# Editing a minibinder against a GGDEF domain-containing protein

The target was a GGDEF domain-containing protein from Lactobacillus delbrueckii.

Target sequence: MDLSQKAIEQPECTDLFIGLVDIDYLKQINDNYGHRMGDLAIQRLSQCLEKGLEVDYRDRADFVEKFDPAKDNVLARLGGDEFVFACHCPSEAACLEKMQGLQAAFAKEEIALDGQRLSQLRFSCGVIPLPKQLT

Starting minibinder: SHSHGNGYVKVLKLSEKSQQKVYKAGDDFLEAIAEAAEDPSLIEKVYEAAYNLRDAIVEAAKEQ

Modelled complex:
Amino acid sequence: MDLSQKAIEQPECTDLFIGLVDIDYLKQINDNYGHRMGDLAIQRLSQCLEKGLEVDYRDRADFVEKFDPAKDNVLARLGGDEFVFACHCPSEAACLEKMQGLQAAFAKEEIALDGQRLSQLRFSCGVIPLPKQLT
Amino acid sequence: SHSHGNGYVKVLKLSEKSQQKVYKAGDDFLEAIAEAAEDPSLIEKVYEAAYNLRDAIVEAAKEQ
């Protein structure tokens, strides 16, 4: 009896979620602090999402290693100020709690540039459950 | 391309028509990633699929 074959034939009922993240008030940040500060805010969002989703990607998505859609999370940066992700969570509530936790962590970030300080960074996120009918 | 956000994190409630488009785009995105993991020269297809998924989500969000 092969346990690895059993897992393939009876896939885990794991909820998968996709979402779109964008940083709040980026135009106002750029207008009030300059584009360098806006760029730093986006970089901090990227770092926060990478850590929270347990991915090791940068602006260039290098997926050269073994990607397993049954367990790996994904983060893709789009247009410089938006992110698309796919993540595994046991439930819709767990996914919301994770993203709300990341939002709270992002709000605590402080960026200092040229004698200015920017804090209380925020993002907005829409999440959609993706049915597990793949593979 | 952004709604006027105020730090909201929410599950989008989609019509059945929008669900079909988003689900297909999401499946295509995951498939493109799986293919690029086996063949890194396909990375451009991942970005194309990611933009398609973003567009589907944005279109669906207009129903909110």

All structures were predicted, and every binding outcome was computed from those models rather than measured.

## The strand and the two helices

The first edit, K10R, produced a large increase in predicted affinity. In the binder's strand, lysine and arginine made the same backbone hydrogen bonds to target C125 and V127. Binder G7 gained a bond to target S124, while binder G5 and L53 lost contacts, leaving the size of the gain unexplained. This design became the reference.

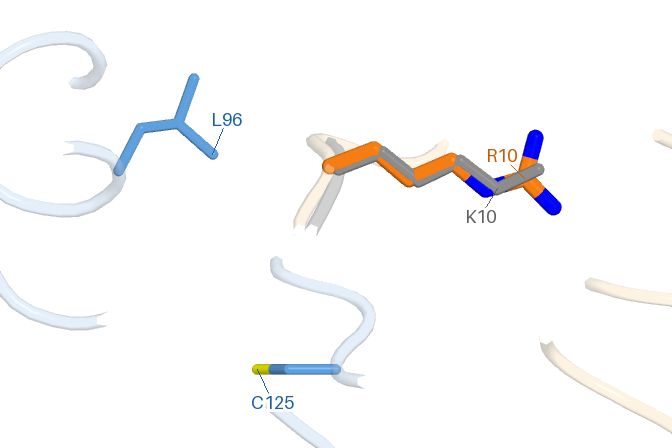
K10R near target L96 and C125, with the old side chain gray, the new one orange and target residues blue. In every panel, a dashed line is a polar contact in that particular model; the description keeps to bonds found in a majority of the models.

R10Q/I33L/A37L/I57V was predicted to be strongly deleterious, and no reliable complex emerged. In the reference, binder R10 paired with the target strand, I33 and A37 lay against target F67, and I57 against target L20 and I128. Reshaping these hydrophobic contacts may have spoiled the fit, but no edit was isolated.

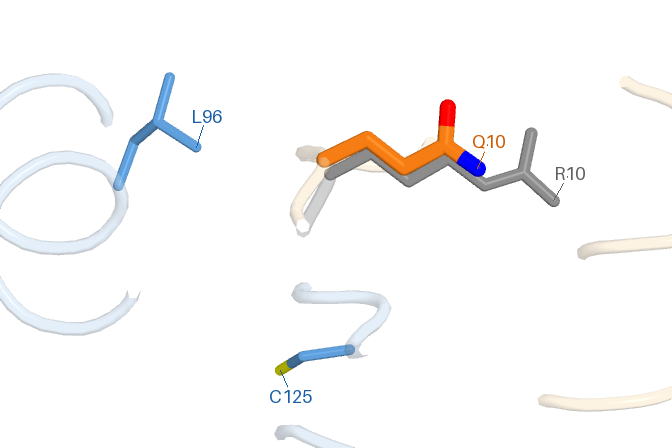
R10Q beside target L96 and C125.

With L30S, predicted affinity fell sharply and the binder's placement became uncertain. Its helix 1 leucine had only grazed target L16, A86 and L130. A small polar serine probably suited these greasy surroundings poorly, or weakened the binder's own packing.

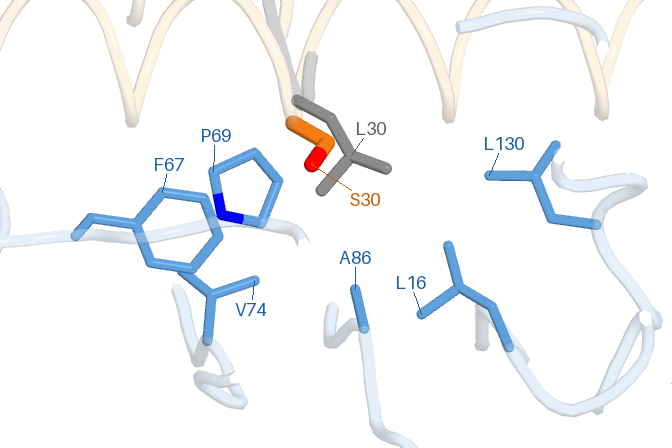
L30S, overlaid on the earlier pose, among target L16, F67, V74, A86 and L130.

G5N/G26Y/I43M/R54Y also caused a large predicted decrease, with no dependable binding geometry. Binder G5, G26 and I43 had made only light contact, whereas R54 in helix 2 rested on target L20 and L78 and formed a salt bridge with target E82. Losing that charge pair, or crowding position 26, could have been responsible.

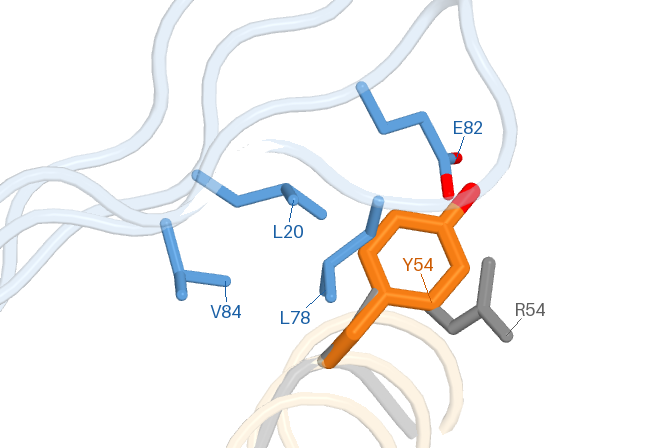
R54Y, overlaid on the earlier pose, with target L20, L78, E82 and V84.

D27Y/A61I was predicted to be beneficial. In helix 1, the aspartate had touched target L134; the tyrosine lay against target L130 and hydrogen-bonded to the backbone of target P131. A ring with a hydroxyl can serve both roles. Position 61 made no lasting contact before or after, so tyrosine was the likelier contributor, though untested alone. Both edits entered the reference.

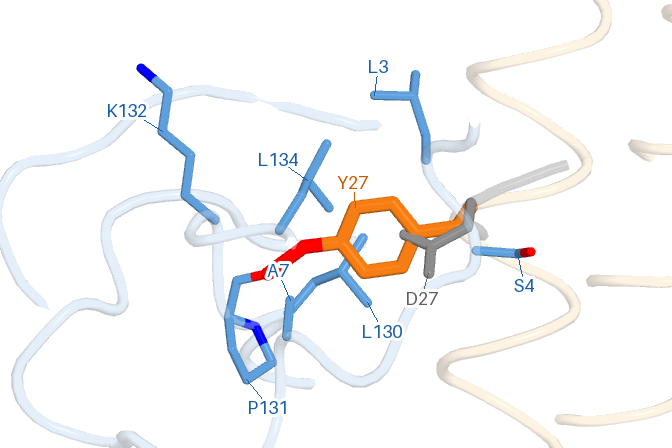
D27Y near target L130, P131, K132 and L134.

## The N-terminal segment and the helical face

Predicted affinity decreased greatly with S3L/V9Y, despite new contacts. In the binder's opening loop, leucine reached target L20, D22 and C125, where serine had just brushed D22. In the strand, tyrosine exchanged valine's contact with target M99 for F123 and hydrogen-bonded to target Q103, while binder G7 lost its bond to that glutamine. The added bulk may have strained the segment.

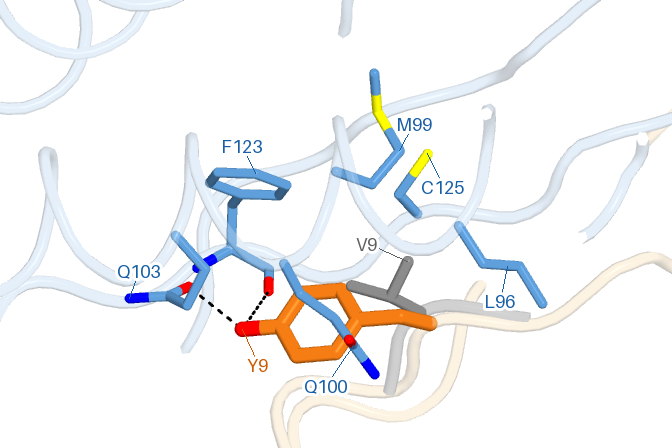
V9Y among target L96, M99, Q100, Q103, F123 and C125.

I33V increased predicted affinity and was carried forward. Both side chains sat against target F67 and V74, but with valine, binder L30 also reached F67. Trimming a carbon may have let helix 1 settle better, although binder V11 and P40 lost contacts.

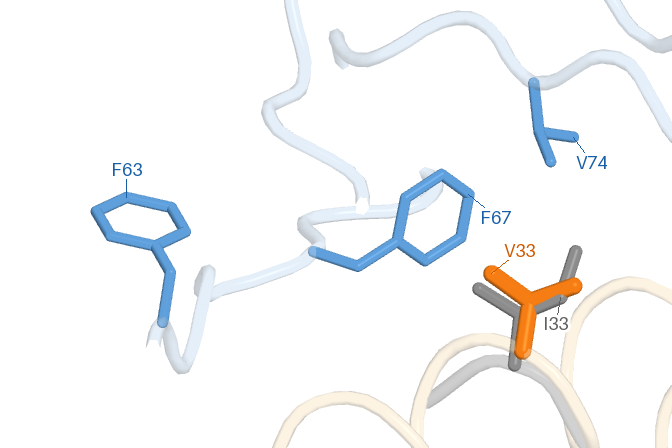
I33V beside target F63, F67 and V74.

R10N/Y23K/Y51L/L53F was predicted to be highly deleterious, and the complex could not be modelled with confidence. Besides altering the paired strand, it replaced binder Y23 on target L130 and P131, removed the Y51 hydroxyl that bonded to the backbone of target G79, and enlarged L53 against target I18. Any of these could have mattered.

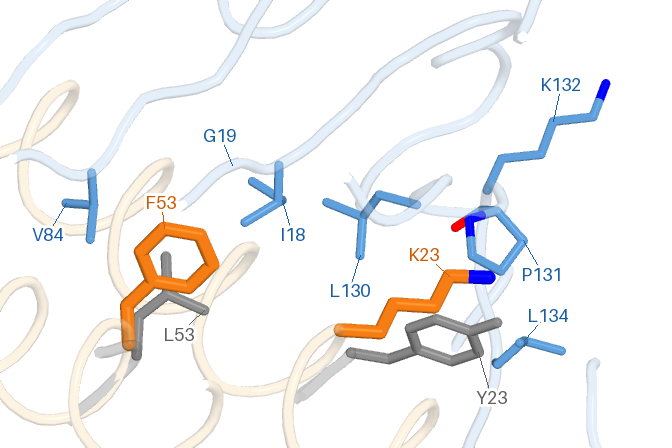
Y23K and L53F, overlaid on the earlier pose, near target I18, V84, L130 and P131.

G7E lowered predicted affinity. The loop glycine had made backbone hydrogen bonds to target D24, Q103 and S124; glutamate instead bonded to target Q100, and binder Y8 picked up target R122. A negative charge may have been unwelcome in a loop running past target D22 and D24.

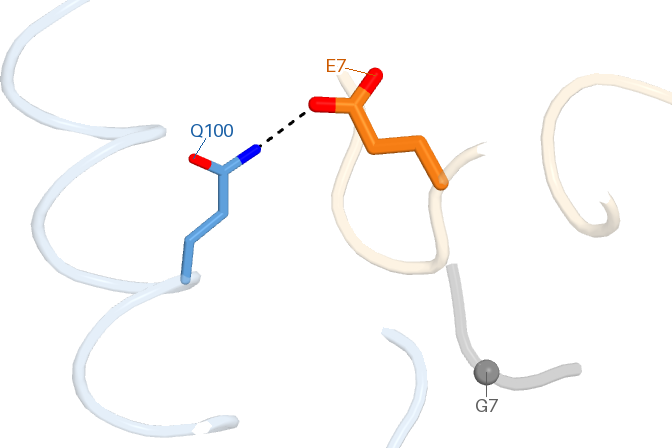
G7E with target Q100, the old binder overlaid on the new pose.

## Helix positions facing target L78, F67 and L130

Y47L was predicted to be neutral, and the reference stood. Either side chain only skimmed target R77 and L78, suggesting that this helix 2 position did not need a ring.

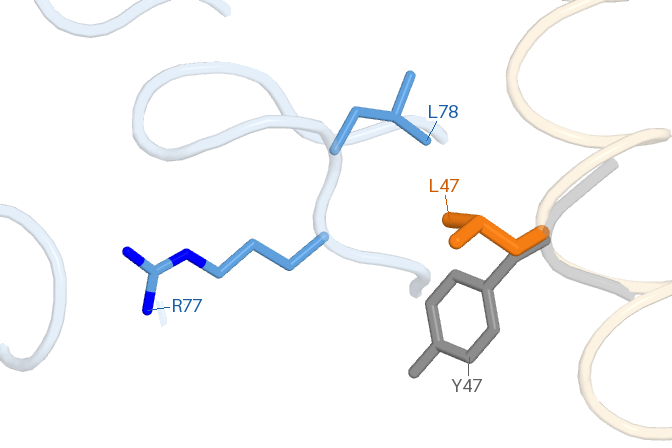
Y47L next to target R77 and L78.

For A34P, predicted affinity decreased. Alanine had lightly touched target F67, and proline also grazed target P69. Binder L30 and A37 both lost their packing on F67 as other contacts formed. Proline lacks the amide hydrogen that helices use, so it plausibly distorted helix 1.

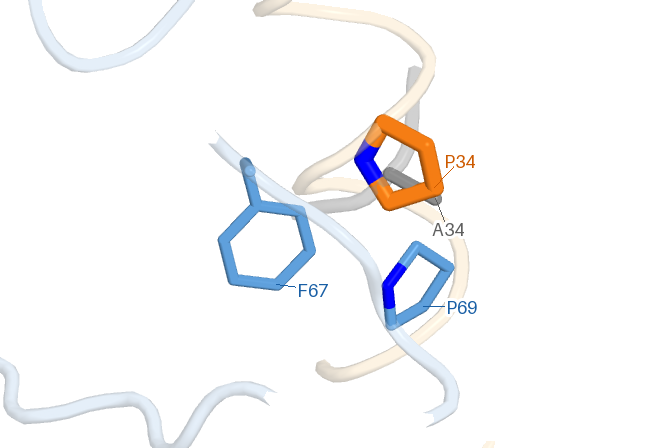
A34P beside target F67 and P69.

Q20K/A34V/A37S/A50G left predicted affinity essentially unchanged and was not kept. Binder V34 packed more fully than alanine, meeting target F67 and P69, and S37 added a hydrogen bond to the F67 backbone. Position 20 stayed clear of the target, while G50 lost a faint contact with target A76. Glycine's cost to helix 2 may have offset any gains.

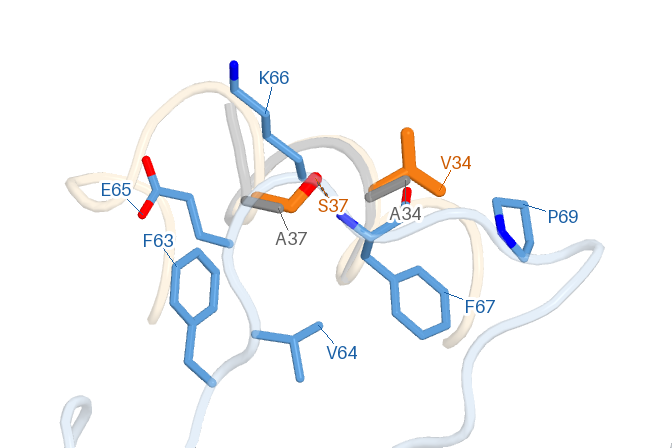
A37S and A34V along target F63, K66, F67 and P69.

F29I was predicted to be severely deleterious. From helix 1, phenylalanine had spanned target V74, A76 and V84, whereas isoleucine reached only V74. The shorter, branched side chain apparently left this hydrophobic surface underfilled.

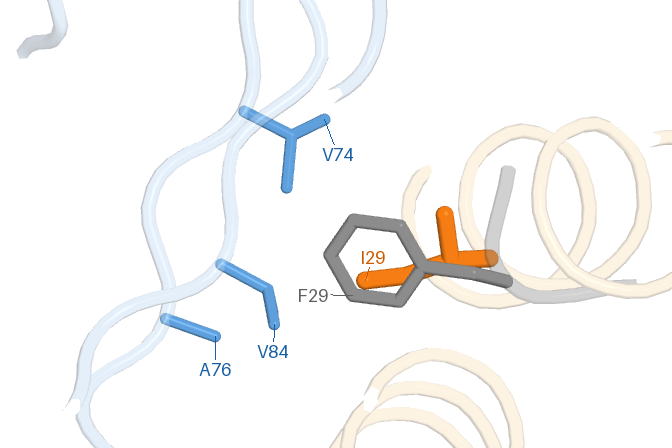
F29I facing target V74, A76 and V84.

The predicted effect of Y23L was neutral, so tyrosine stayed. Leucine preserved the packing on target L130 and P131, although binder L14 lost touch with target I128. Hydrophobic bulk seemed sufficient at this helix 1 position.

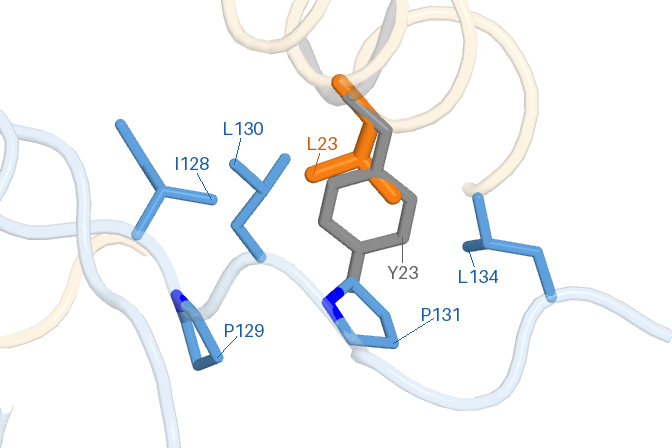
Y23L near target I128, L130, P131 and L134.

## Outer positions and the opening loop

Predicted affinity rose with S18L/Q20K/A37S/S41K, which became the reference. Binder S37 kept alanine's contacts with target K66 and F67 and hydrogen-bonded to the F67 backbone. The other edited positions had no persistent target contact, yet binder H4, V11 and L30 gained packing. Because Q20K and A37S had also appeared in a neutral design, the serine's bond could not simply be credited.

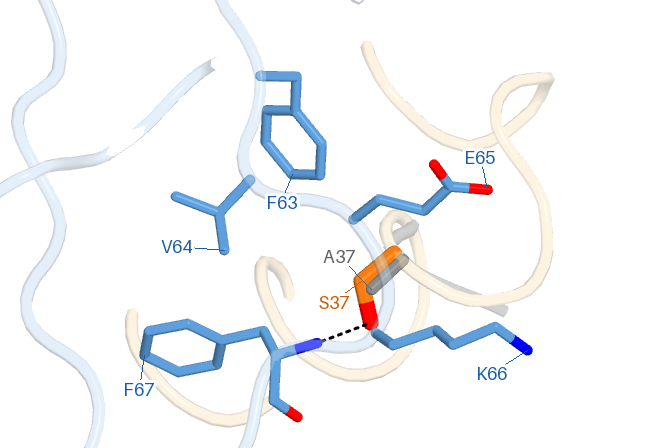
A37S beside target F63, V64, K66 and F67.

G7I was predicted to be neutral and was not adopted. Isoleucine gave up glycine's backbone bonds and made no stable target contact, while binder Y8 again engaged target R122. Those bonds therefore looked dispensable, and the predicted penalty for G7E more likely reflected glutamate itself.

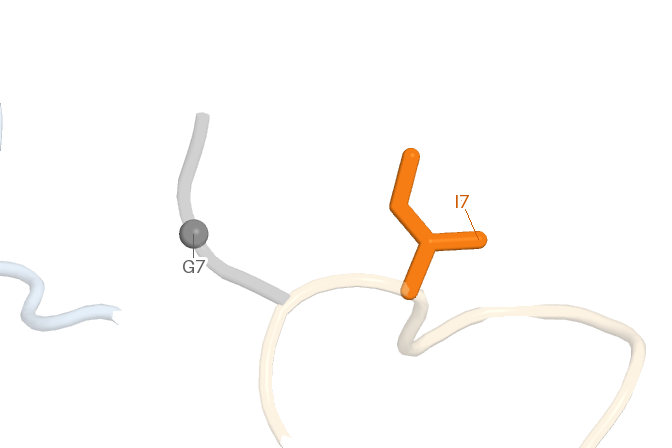
G7I, the old binder overlaid on the new pose, with no target residue close enough to draw.

## What the target wants from a binder

The best design carried K10R/S18L/Q20K/D27Y/I33V/A37S/S41K/A61I. Its predicted affinity was far above that of the start, and its interface was confidently modelled.

Final sequence: SHSHGNGYVRVLKLSEKLQKKVYKAGYDFLEAVAEASEDPKLIEKVYEAAYNLRDAIVEAIKEQ

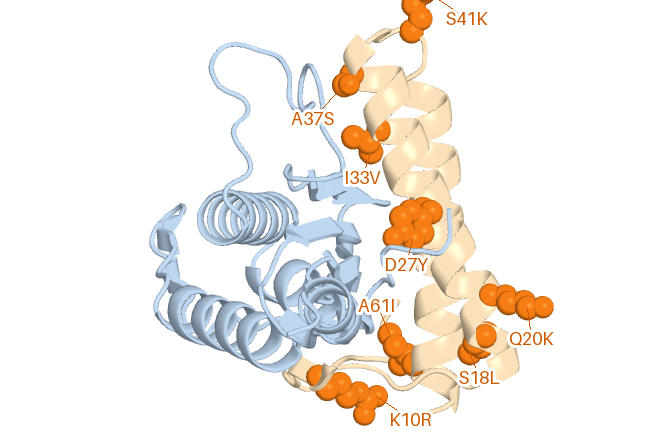
The final complex, with the target pale blue, the binder pale orange and side chains changed from the start as orange spheres.

The predictions favored a binder strand, around positions 8 to 12, paired with target C125 and V127, with arginine preferred to lysine at 10. Helix 1 needed hydrophobic side chains of matched size: phenylalanine at 29 over target V74, A76 and V84, leucine at 30, and valine at 33 against target F67. Tyrosine or leucine served at 23, and tyrosine at 27 and serine at 37, both bonding to target backbone, belonged to beneficial combinations.

In helix 2, the favored designs retained Y51 and R54 on target L78, the R54 salt bridge to target E82, L53 on target I18, and I57 on target L20 and I128, though none was tested alone. Binder position 47 tolerated leucine, and position 7 isoleucine.

The predictions argued against serine at binder position 30, isoleucine at 29, proline at 34, glutamate at 7, and enlarging positions 3 and 9 together. Additional contacts did not by themselves raise predicted affinity.